Scientist: The target is a bacterial plasmid stabilization protein: MKIVFLESSAPDVAWFRFYYQSVFPDGARRAGLQFKALQTTLAANPYAGHPSDTGRDVRELFIPRTPFTLIYRVTPQQIEVLRLWDTRRGDTF

The starting nanobody is: QVQLQESGGGLVQAGGSLRLSCAASEHTSSIQAMGWFRQAPGKEREFVAAIIWIDGGTYYADSVKGRFTISRDNAKRTQYLQMSSLKPEDTAVYYCAASNLFLLVTEAEFYDYWGQGTQVTVSS

Folding the sequences together gives this model.
Amino acid sequence: MKIVFLESSAPDVAWFRFYYQSVFPDGARRAGLQFKALQTTLAANPYAGHPSDTGRDVRELFIPRTPFTLIYRVTPQQIEVLRLWDTRRGDTF
Amino acid sequence: QVQLQESGGGLVQAGGSLRLSCAASEHTSSIQAMGWFRQAPGKEREFVAAIIWIDGGTYYADSVKGRFTISRDNAKRTQYLQMSSLKPEDTAVYYCAASNLFLLVTEAEFYDYWGQGTQVTVSS
């Protein structure tokens, strides 16, 4: 099942890129490998994340060894990423 | 499966311009970044430029900054490399690439899909 990042996640993607370019560049390679593996797992197992308290049919999947969590939903056609959330903000999306 | 097709290569005199195009066979695949790499004979493949699909953010190798511009057309599933002020050292086979990541876009190993390449030759 393909994974699509929705426009709602665009600022999160920009922050994610800035984080690994400027804040923690030494972690960028590991984060890239883990995120690629995570996307493979999620594509094969759309319900691998846990249900979110914040919405019906919204799920959360933590990216290991990063401060980031995917906030997504599963549709009949595709996995839709709503947010790429930096957990250090203290809020959910 | 994503397939990438480059076009627009050719022979040009130094100081000239070329525009390369790369069309992707599937627009809605998990493509998050697209880029260009080049390889001259006897040299390693090197990064040229990349664009982040969702927000249009761009990256350039230092050797091409100010001379090359990468852009995208989401509706046509196509990226473009406008090359200006071309130099003989720009002579290479140029490869279009696509990734399902928006990290490490300057590193070839993180690109999942590759075109066949198009020759750019810049004469002195």
């Amino acid at each position: 099942m393909k994974i699509v990042f929705l426009e709602s996640s665009a600022p999160d993607v920009a922050w994610f890129r800035f984080y690994y370019q400027s804040v923690f560049p030494d972690g960028a390679r590991r984060a890239g490998l883990q995120f690629k593996a995570l996307q493979t797992t999620l594509a094969a197992n759309p319900y691998a994340g846990h249900p979110s308290d914040t919405g019906r049919d919204v799920r959360e999947l933590f990216i290991p060894r990063t401060p980031f969590t995917l906030i997504y939903r599963v549709t009949p056609q595709q996995i839709e990423v709503l947010r790429l959330w930096d957990t250090r903000r203290g809020d959910t999306f | 499966q994503v397939q990438l097709q480059e076009s627009g290569g050719g022979l040009v005199q130094a100081g000239g311009s070329l525009r390369l195009s790369c069309a992707a066979s599937e627009h809605t695949s998990s493509i998050q970044a697209m880029g260009w790499f080049r390889q001259a004979p006897g040299k390693e493949r090197e990064f040229v430029a990349a664009i982040i699909w969702i927000d249009g953010g761009t990256y350039y190798a230092d050797s091409v900054k100010g001379r090359f511009t990468i852009s995208r057309d989401n509706a046509k599933r196509t990226q473009y490399l406008q090359m200006s002020s071309l130099k003989p050292e720009d002579t290479a086979v140029y490869y279009c690439a696509a990734s399902n990541l928006f990290l490490l876009v300057t590193e070839a190993e993180f690109y999942d899909y590759w075109g066949q390449g198009t020759q750019v030759t810049v004469s002195s």

Where do they meet?

Colleague: Mostly on the target's helices, at hydrophobic residues such as Val13, Phe16 and Phe35 and the positively charged Arg17, Arg29 and Lys36, with Ile3 and Phe5 on a strand nearby. All three of the binder's CDR loops take part. Numbering is sequential along each chain, not an antibody scheme. Both structures and outcomes are computed predictions, not measurements.

Scientist: What about T28I with S30V, in CDR1?

Colleague: Thr28 has no lasting target contact, while Ser30 grazes the target's Lys2 and Ile3. Predicted affinity rises, and this mutant becomes the template, our best design so far. Val30 rests against Ile3, and the binder's Ser29 gains a backbone hydrogen bond to Ile3's backbone. Valine plausibly suits that strand, though Ile28, which makes no stable contact, could contribute indirectly.

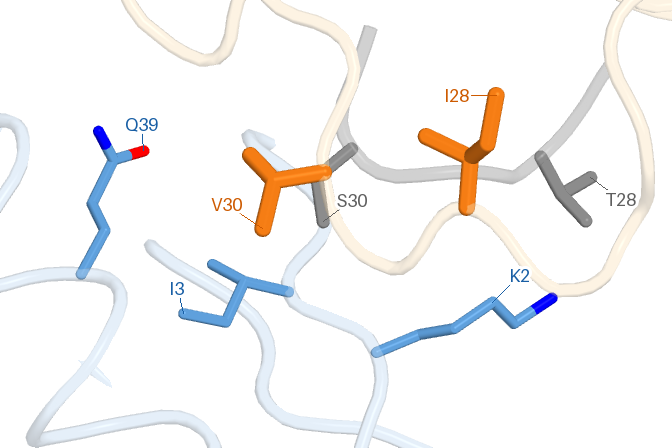
S30V and T28I near the target's Lys2, Ile3 and Gln39, with old side chains gray, new ones orange and target residues blue. Only one of the repeated predictions is pictured each time, with dashes for its possible hydrogen bonds; the discussion ignores those that don't recur across predictions.

Scientist: And L101W, in CDR3?

Colleague: Leu101 lies against the target's Gly32, Phe35 and Lys36. The mutant is predicted to bind worse. Tryptophan also reaches Phe16 and Ala31, but the binder's Phe102 loses the target's Phe5 and Leu84, so the bulky ring may displace its neighbor.

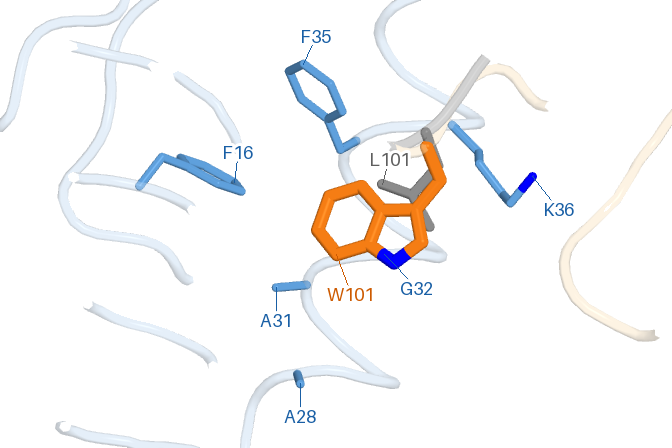
L101W with the target's Phe16, Ala31, Gly32, Phe35 and Lys36.

Scientist: How about N100T with L103Y?

Colleague: Asn100 hydrogen-bonds to the target's Lys36 and Gln39, and Leu103 touches Phe16, Arg17 and Tyr20. The pair is predicted to bind better, and both swaps join the template. Thr100 still bonds to Lys36 and Gln39. Tyr103 keeps Phe16 and Tyr20 and adds hydrogen bonds to the backbone of Ala28 and Gly32. A ring with a polar tip seems well suited there, though the swaps' contributions can't be separated.

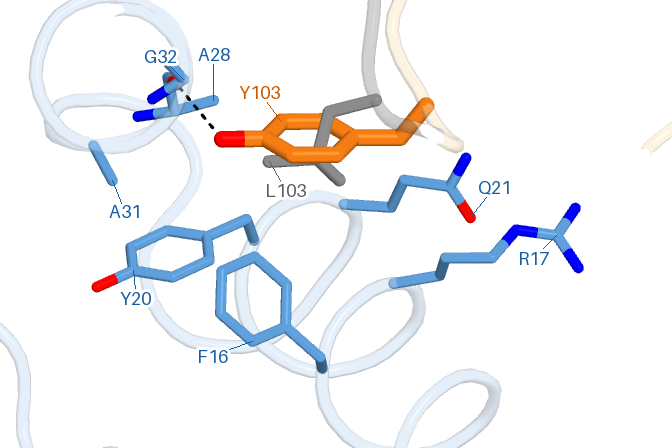
L103Y with the target's Phe16, Tyr20, Ala28 and Gly32.

Scientist: What do L101E and F102L do together?

Colleague: Leu101 meets the target's Gly32, Phe35 and Lys36, while Phe102 nestles among Val13, Phe16, Arg17, Phe35 and Leu84. Predicted affinity falls. Glu101 loses Phe35 and forms no salt bridge with Lys36, and Leu102 no longer reaches Leu84. Putting a charge beside a hydrophobic patch may be part of the cost.

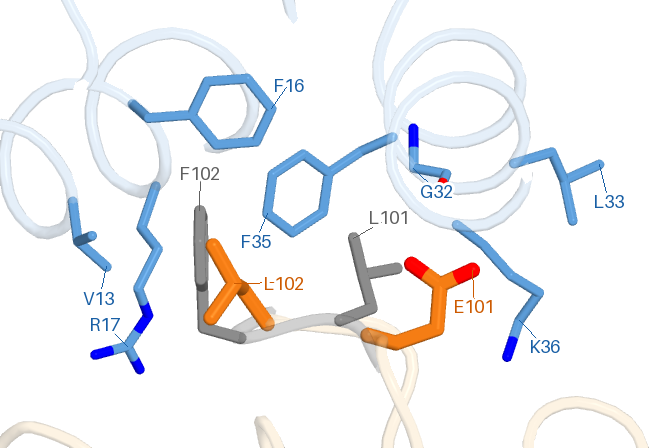
L101E and F102L with the target's Val13, Phe16, Phe35 and Lys36.

Scientist: And F102Q alone?

Colleague: Besides those contacts, Phe102 hydrogen-bonds through its backbone to the target's Arg17. Predicted affinity is about unchanged, so the template stays. Gln102 keeps Val13, Phe16 and Arg17 but loses Phe35, Leu84 and that bond. The binder's Val30 and Gln32 pick up Phe5 and Phe35, respectively, perhaps compensating. The ring appears dispensable.

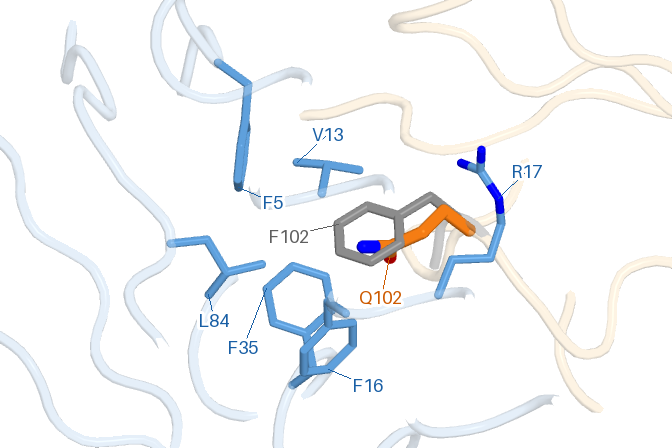
F102Q with the target's Val13, Phe16, Arg17, Phe35 and Leu84.

Scientist: What about Q32T in CDR1 with I52V in CDR2?

Colleague: Gln32 touches the target's Phe5 and hydrogen-bonds to Gln39, and Ile52 leans on Arg17. This mutant is predicted to bind much worse. Thr32 keeps Phe5 but loses the hydrogen bond, and Val52 only brushes Arg17. Both side chains are shorter, and either may lack the necessary reach.

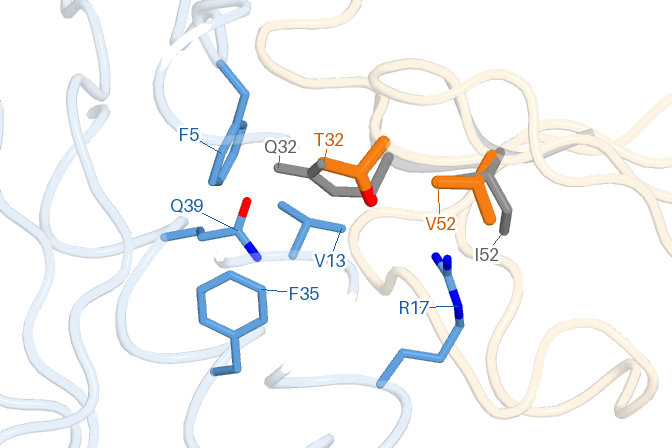
Q32T and I52V with the target's Phe5, Arg17 and Gln39.

Scientist: Suppose we combine I52A and L101D.

Colleague: Ile52 sits against the target's Arg17, and Leu101 against Gly32, Phe35 and Lys36. Predicted affinity falls sharply. The complex is too uncertain to read contacts from, but both swaps remove hydrophobic surface, and aspartate would be costly to bury.

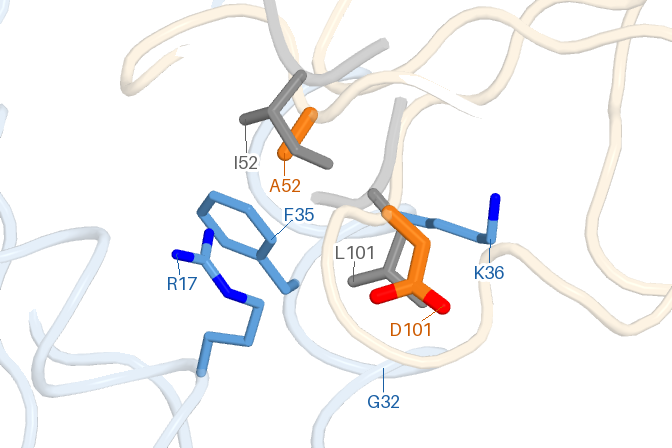
I52A and L101D with the target's Arg17, Gly32, Phe35 and Lys36.

Scientist: What happens with F110L?

Colleague: Phe110, in CDR3, touches the target's Arg29 and Lys36, and its backbone hydrogen-bonds to Lys36. Predicted affinity rises, and Leu110 enters the template. It keeps Arg29 and the hydrogen bond but stops resting on Lys36. The binder's Gln32 gains the target's Phe35, while other contacts fade, including Ile52's with Arg17. The contacts don't clearly explain the gain; a smaller side chain may let the loop settle.

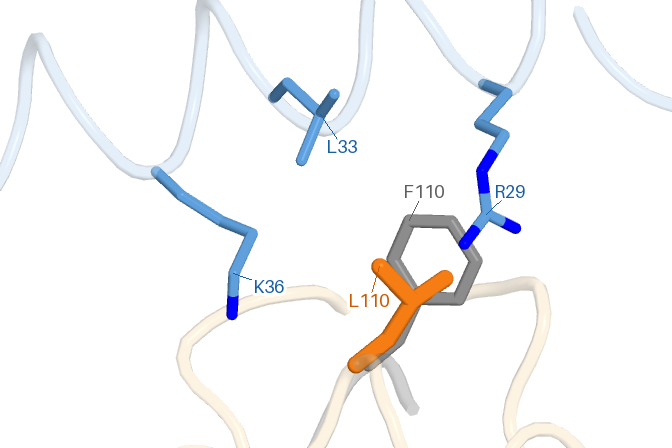
F110L with the target's Arg29, Leu33 and Lys36.

Scientist: And I52V with S99V?

Colleague: Ile52 now only skims the target's Arg17, as Ser99 does Lys36. The prediction is for much worse binding, with no dependable placement of the binder. Such light contacts don't explain so large a loss. Either residue might instead support the shape of the loops.

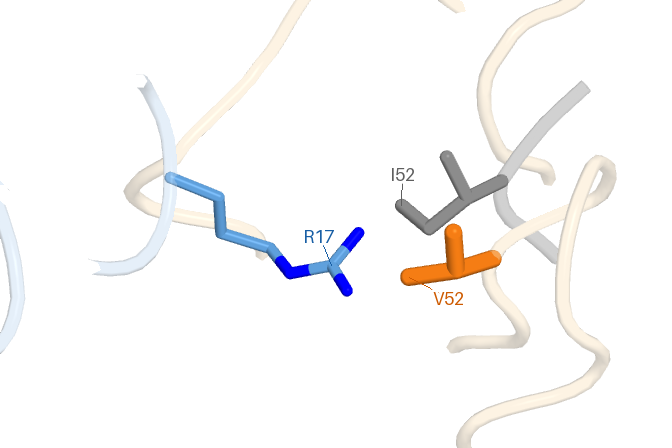
I52V with the target's Arg17.

Scientist: How do I54S and Y103L fare?

Colleague: Ile54, in CDR2, covers the target's Phe5, Ala10 and Val13. Tyr103 touches Phe16, Tyr20 and Ala28 and bonds to the backbone of Ala28 and Gly32. Predicted affinity drops steeply. Ser54 only grazes Val13, and Leu103 keeps Phe16 and Tyr20 but has no hydroxyl for those bonds. Both losses plausibly matter.

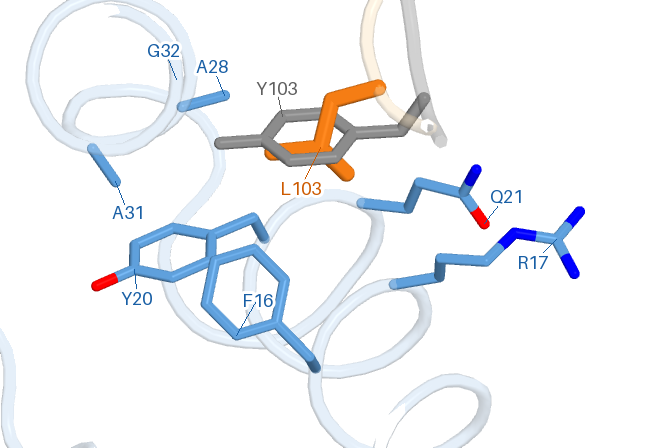
Y103L with the target's Phe16, Arg17, Tyr20, Ala28 and Gly32.

Scientist: What about L110N?

Colleague: Leu110 rests on the target's Arg29, with its backbone bonded to Lys36. Predicted affinity holds about steady, and leucine stays. Asn110 loses Arg29 but keeps the backbone bond, suggesting that a hydrophobic side chain isn't required here.

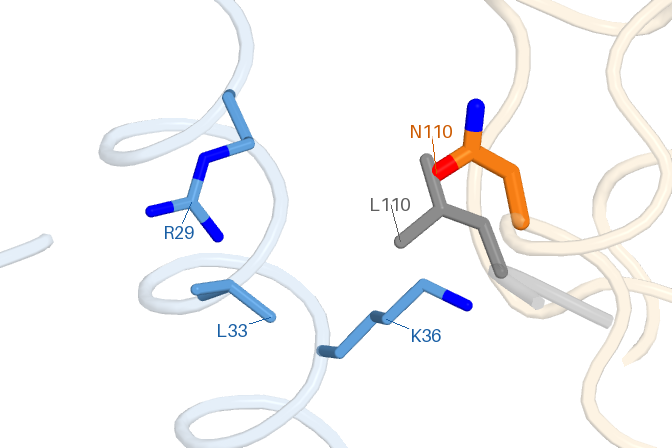
L110N with the target's Arg29, Leu33 and Lys36.

Scientist: And Y103P with L104N?

Colleague: Tyr103 spans the target's Phe16, Tyr20, Ala28 and Gly32, while Leu104 just brushes Ala28 and Arg29. The mutant is predicted to bind far worse, and its position on the target is unreliable. Proline removes the aromatic ring and hydroxyl and may distort CDR3, though Asn104 could contribute too.

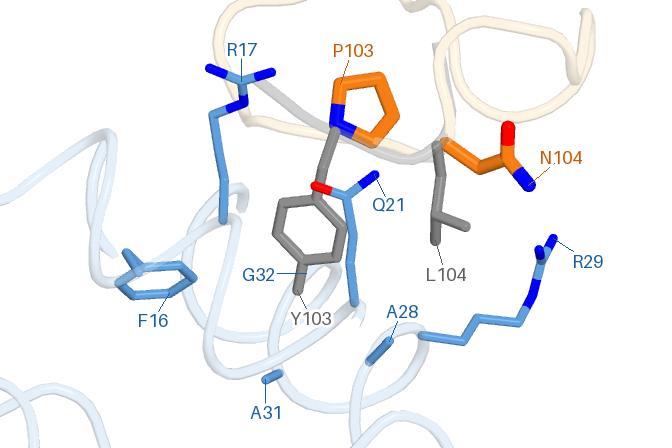
Y103P and L104N, overlaid on the template's pose, with the target's Phe16, Ala28, Arg29 and Gly32.

Scientist: What if we pair S99A with Y103E?

Colleague: Ser99 lightly touches the target's Lys36, and Tyr103 has its ring contacts and its bonds to Ala28 and Gly32. There is a large fall in predicted affinity. Ala99 makes no lasting contact. Glu103 bonds to Gly32's backbone but loses Phe16, Tyr20 and Ala28, so a polar group alone may not replace tyrosine, though Ala99's share is unknown.

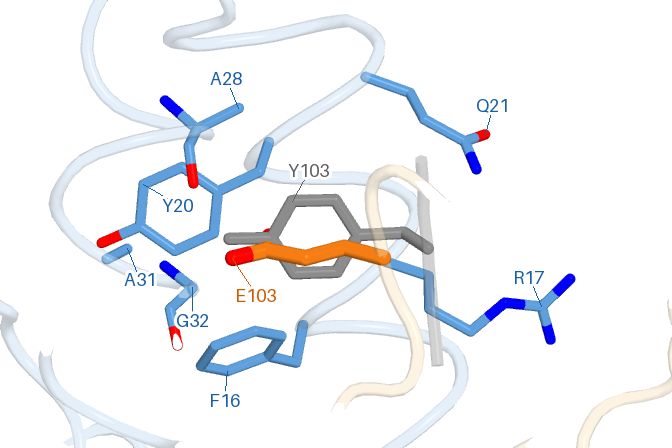
Y103E with the target's Phe16, Tyr20, Ala28 and Gly32.

Scientist: How about Y59D with F102L?

Colleague: Tyr59, in CDR2, hydrogen-bonds to the target's Arg17, and Phe102 contacts Val13, Phe16, Arg17, Phe35 and Leu84. Predicted binding is much worse. The binder shifts: Asp59 bonds to Gln21 instead, Leu102 moves toward Phe5 and Gln39, and CDR1 lets go of Ile3. Both positions lose Arg17, which may help hold the binder in place.

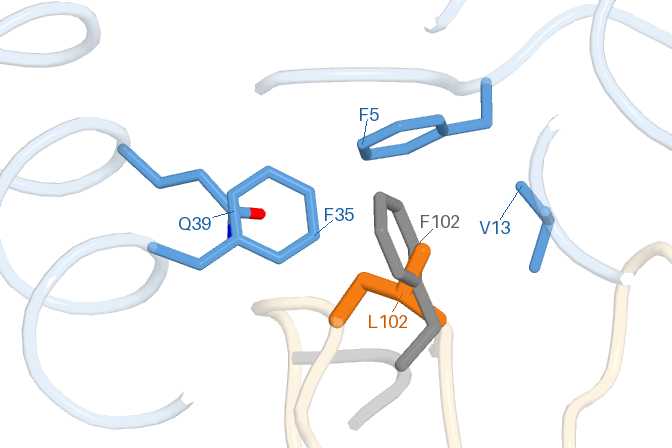
F102L with the target's Phe5, Val13, Phe35 and Gln39, the template overlaid on the mutant's pose.

Scientist: And L101I with Y103R?

Colleague: Leu101 now touches the target's Gly32 and Lys36, while Tyr103 reaches Phe16, Tyr20, Ala28 and Gly32. Predicted affinity falls a long way, and no trustworthy arrangement emerges. Arginine adds positive charge to an already positive site, and isoleucine's branching near the backbone may fit poorly.

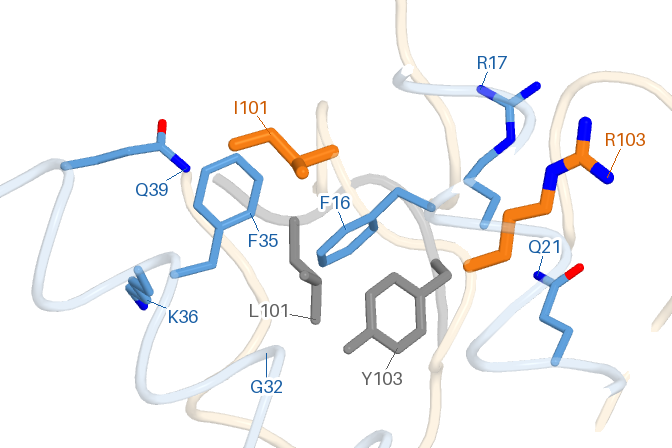
L101I and Y103R with the target's Phe16, Arg17, Gly32 and Lys36.

Scientist: What do V30T and L101R do?

Colleague: Val30 lies against the target's Ile3 and Gln39, and Leu101 against Gly32 and Lys36. Together the swaps are predicted to bind far worse, leaving the binder's placement uncertain. Arg101 may repel Lys36, while Thr30 brings a hydroxyl to a hydrophobic contact.

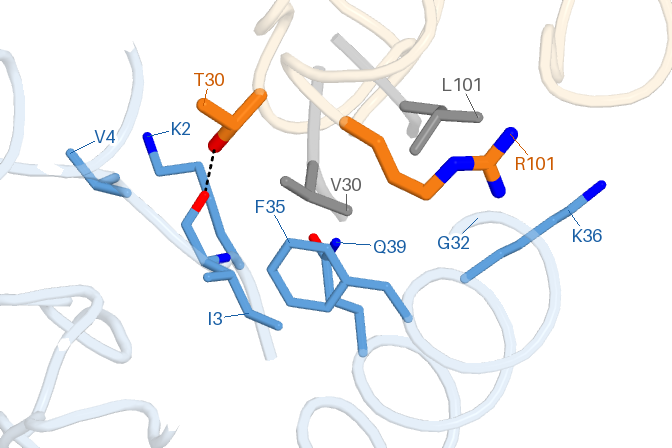
V30T and L101R with the target's Ile3, Gly32, Lys36 and Gln39.

Scientist: And E107Y with L110F?

Colleague: Glu107 forms a salt bridge with the target's Arg29, and Leu110 touches Arg29 and bonds to Lys36. Predicted affinity falls. Tyr107 finds no stable partner, while Phe110 adds side-chain contacts with Leu33 and Lys36. Losing the salt bridge probably hurts, but phenylalanine already trails leucine at 110, so it could account for the drop.

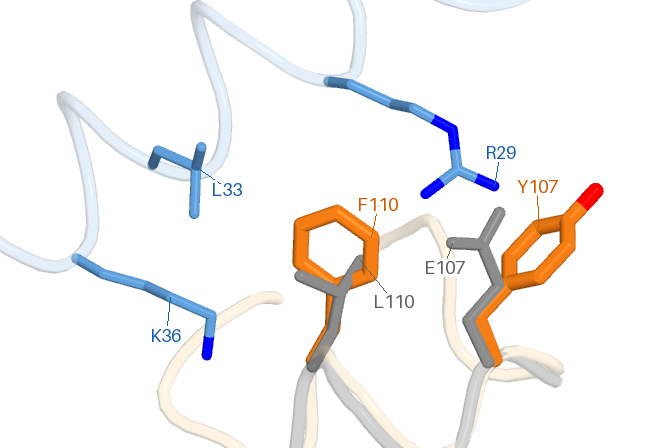
E107Y and L110F with the target's Arg29, Leu33 and Lys36.

Scientist: Which design comes out best overall?

Colleague: The template carrying T28I, S30V, N100T, L103Y and F110L. It is predicted to bind far better than the start, with a confidently modelled interface. Its sequence is: QVQLQESGGGLVQAGGSLRLSCAASEHISVIQAMGWFRQAPGKEREFVAAIIWIDGGTYYADSVKGRFTISRDNAKRTQYLQMSSLKPEDTAVYYCAASTLFYLVTEAELYDYWGQGTQVTVSS

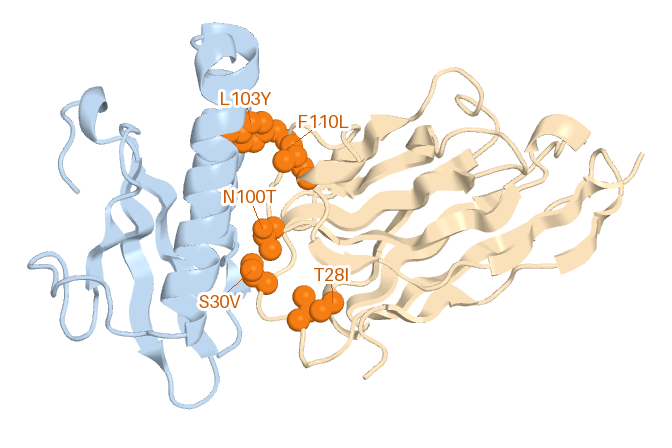
The whole final complex, with the target pale blue, the binder pale orange and side chains differing from the start as orange spheres.

Scientist: So what does this target want from a binder?

Colleague: The predictions favor hydrophobic contact with its helices, with polar groups placed to meet specific partners. In the binder's CDR3, that means leucine at 101 and tyrosine at 103, whose ring meets the target's Phe16 and Tyr20 while its hydroxyl can reach the backbone. Phe102 fills the neighboring patch, although glutamine does about as well. Position 110 favors leucine or asparagine over phenylalanine.

In the other loops, the favored design has Val30 against the target's Ile3, Gln32 reaching Gln39, and Ile54 covering Phe5, Ala10 and Val13. The target's positive charges meet acidic or polar binder residues: Asp55 and Tyr59 at Arg17, Glu107 and Glu109 at Arg29, and Thr100 and Asp112 at Lys36.

The predictions argue against tryptophan at 101, charges at 101 or 103, proline at 103, and shorter side chains at 32, 52, 54 or 59. Apart from the tryptophan, those warnings come from paired swaps, so each position's share remains uncertain.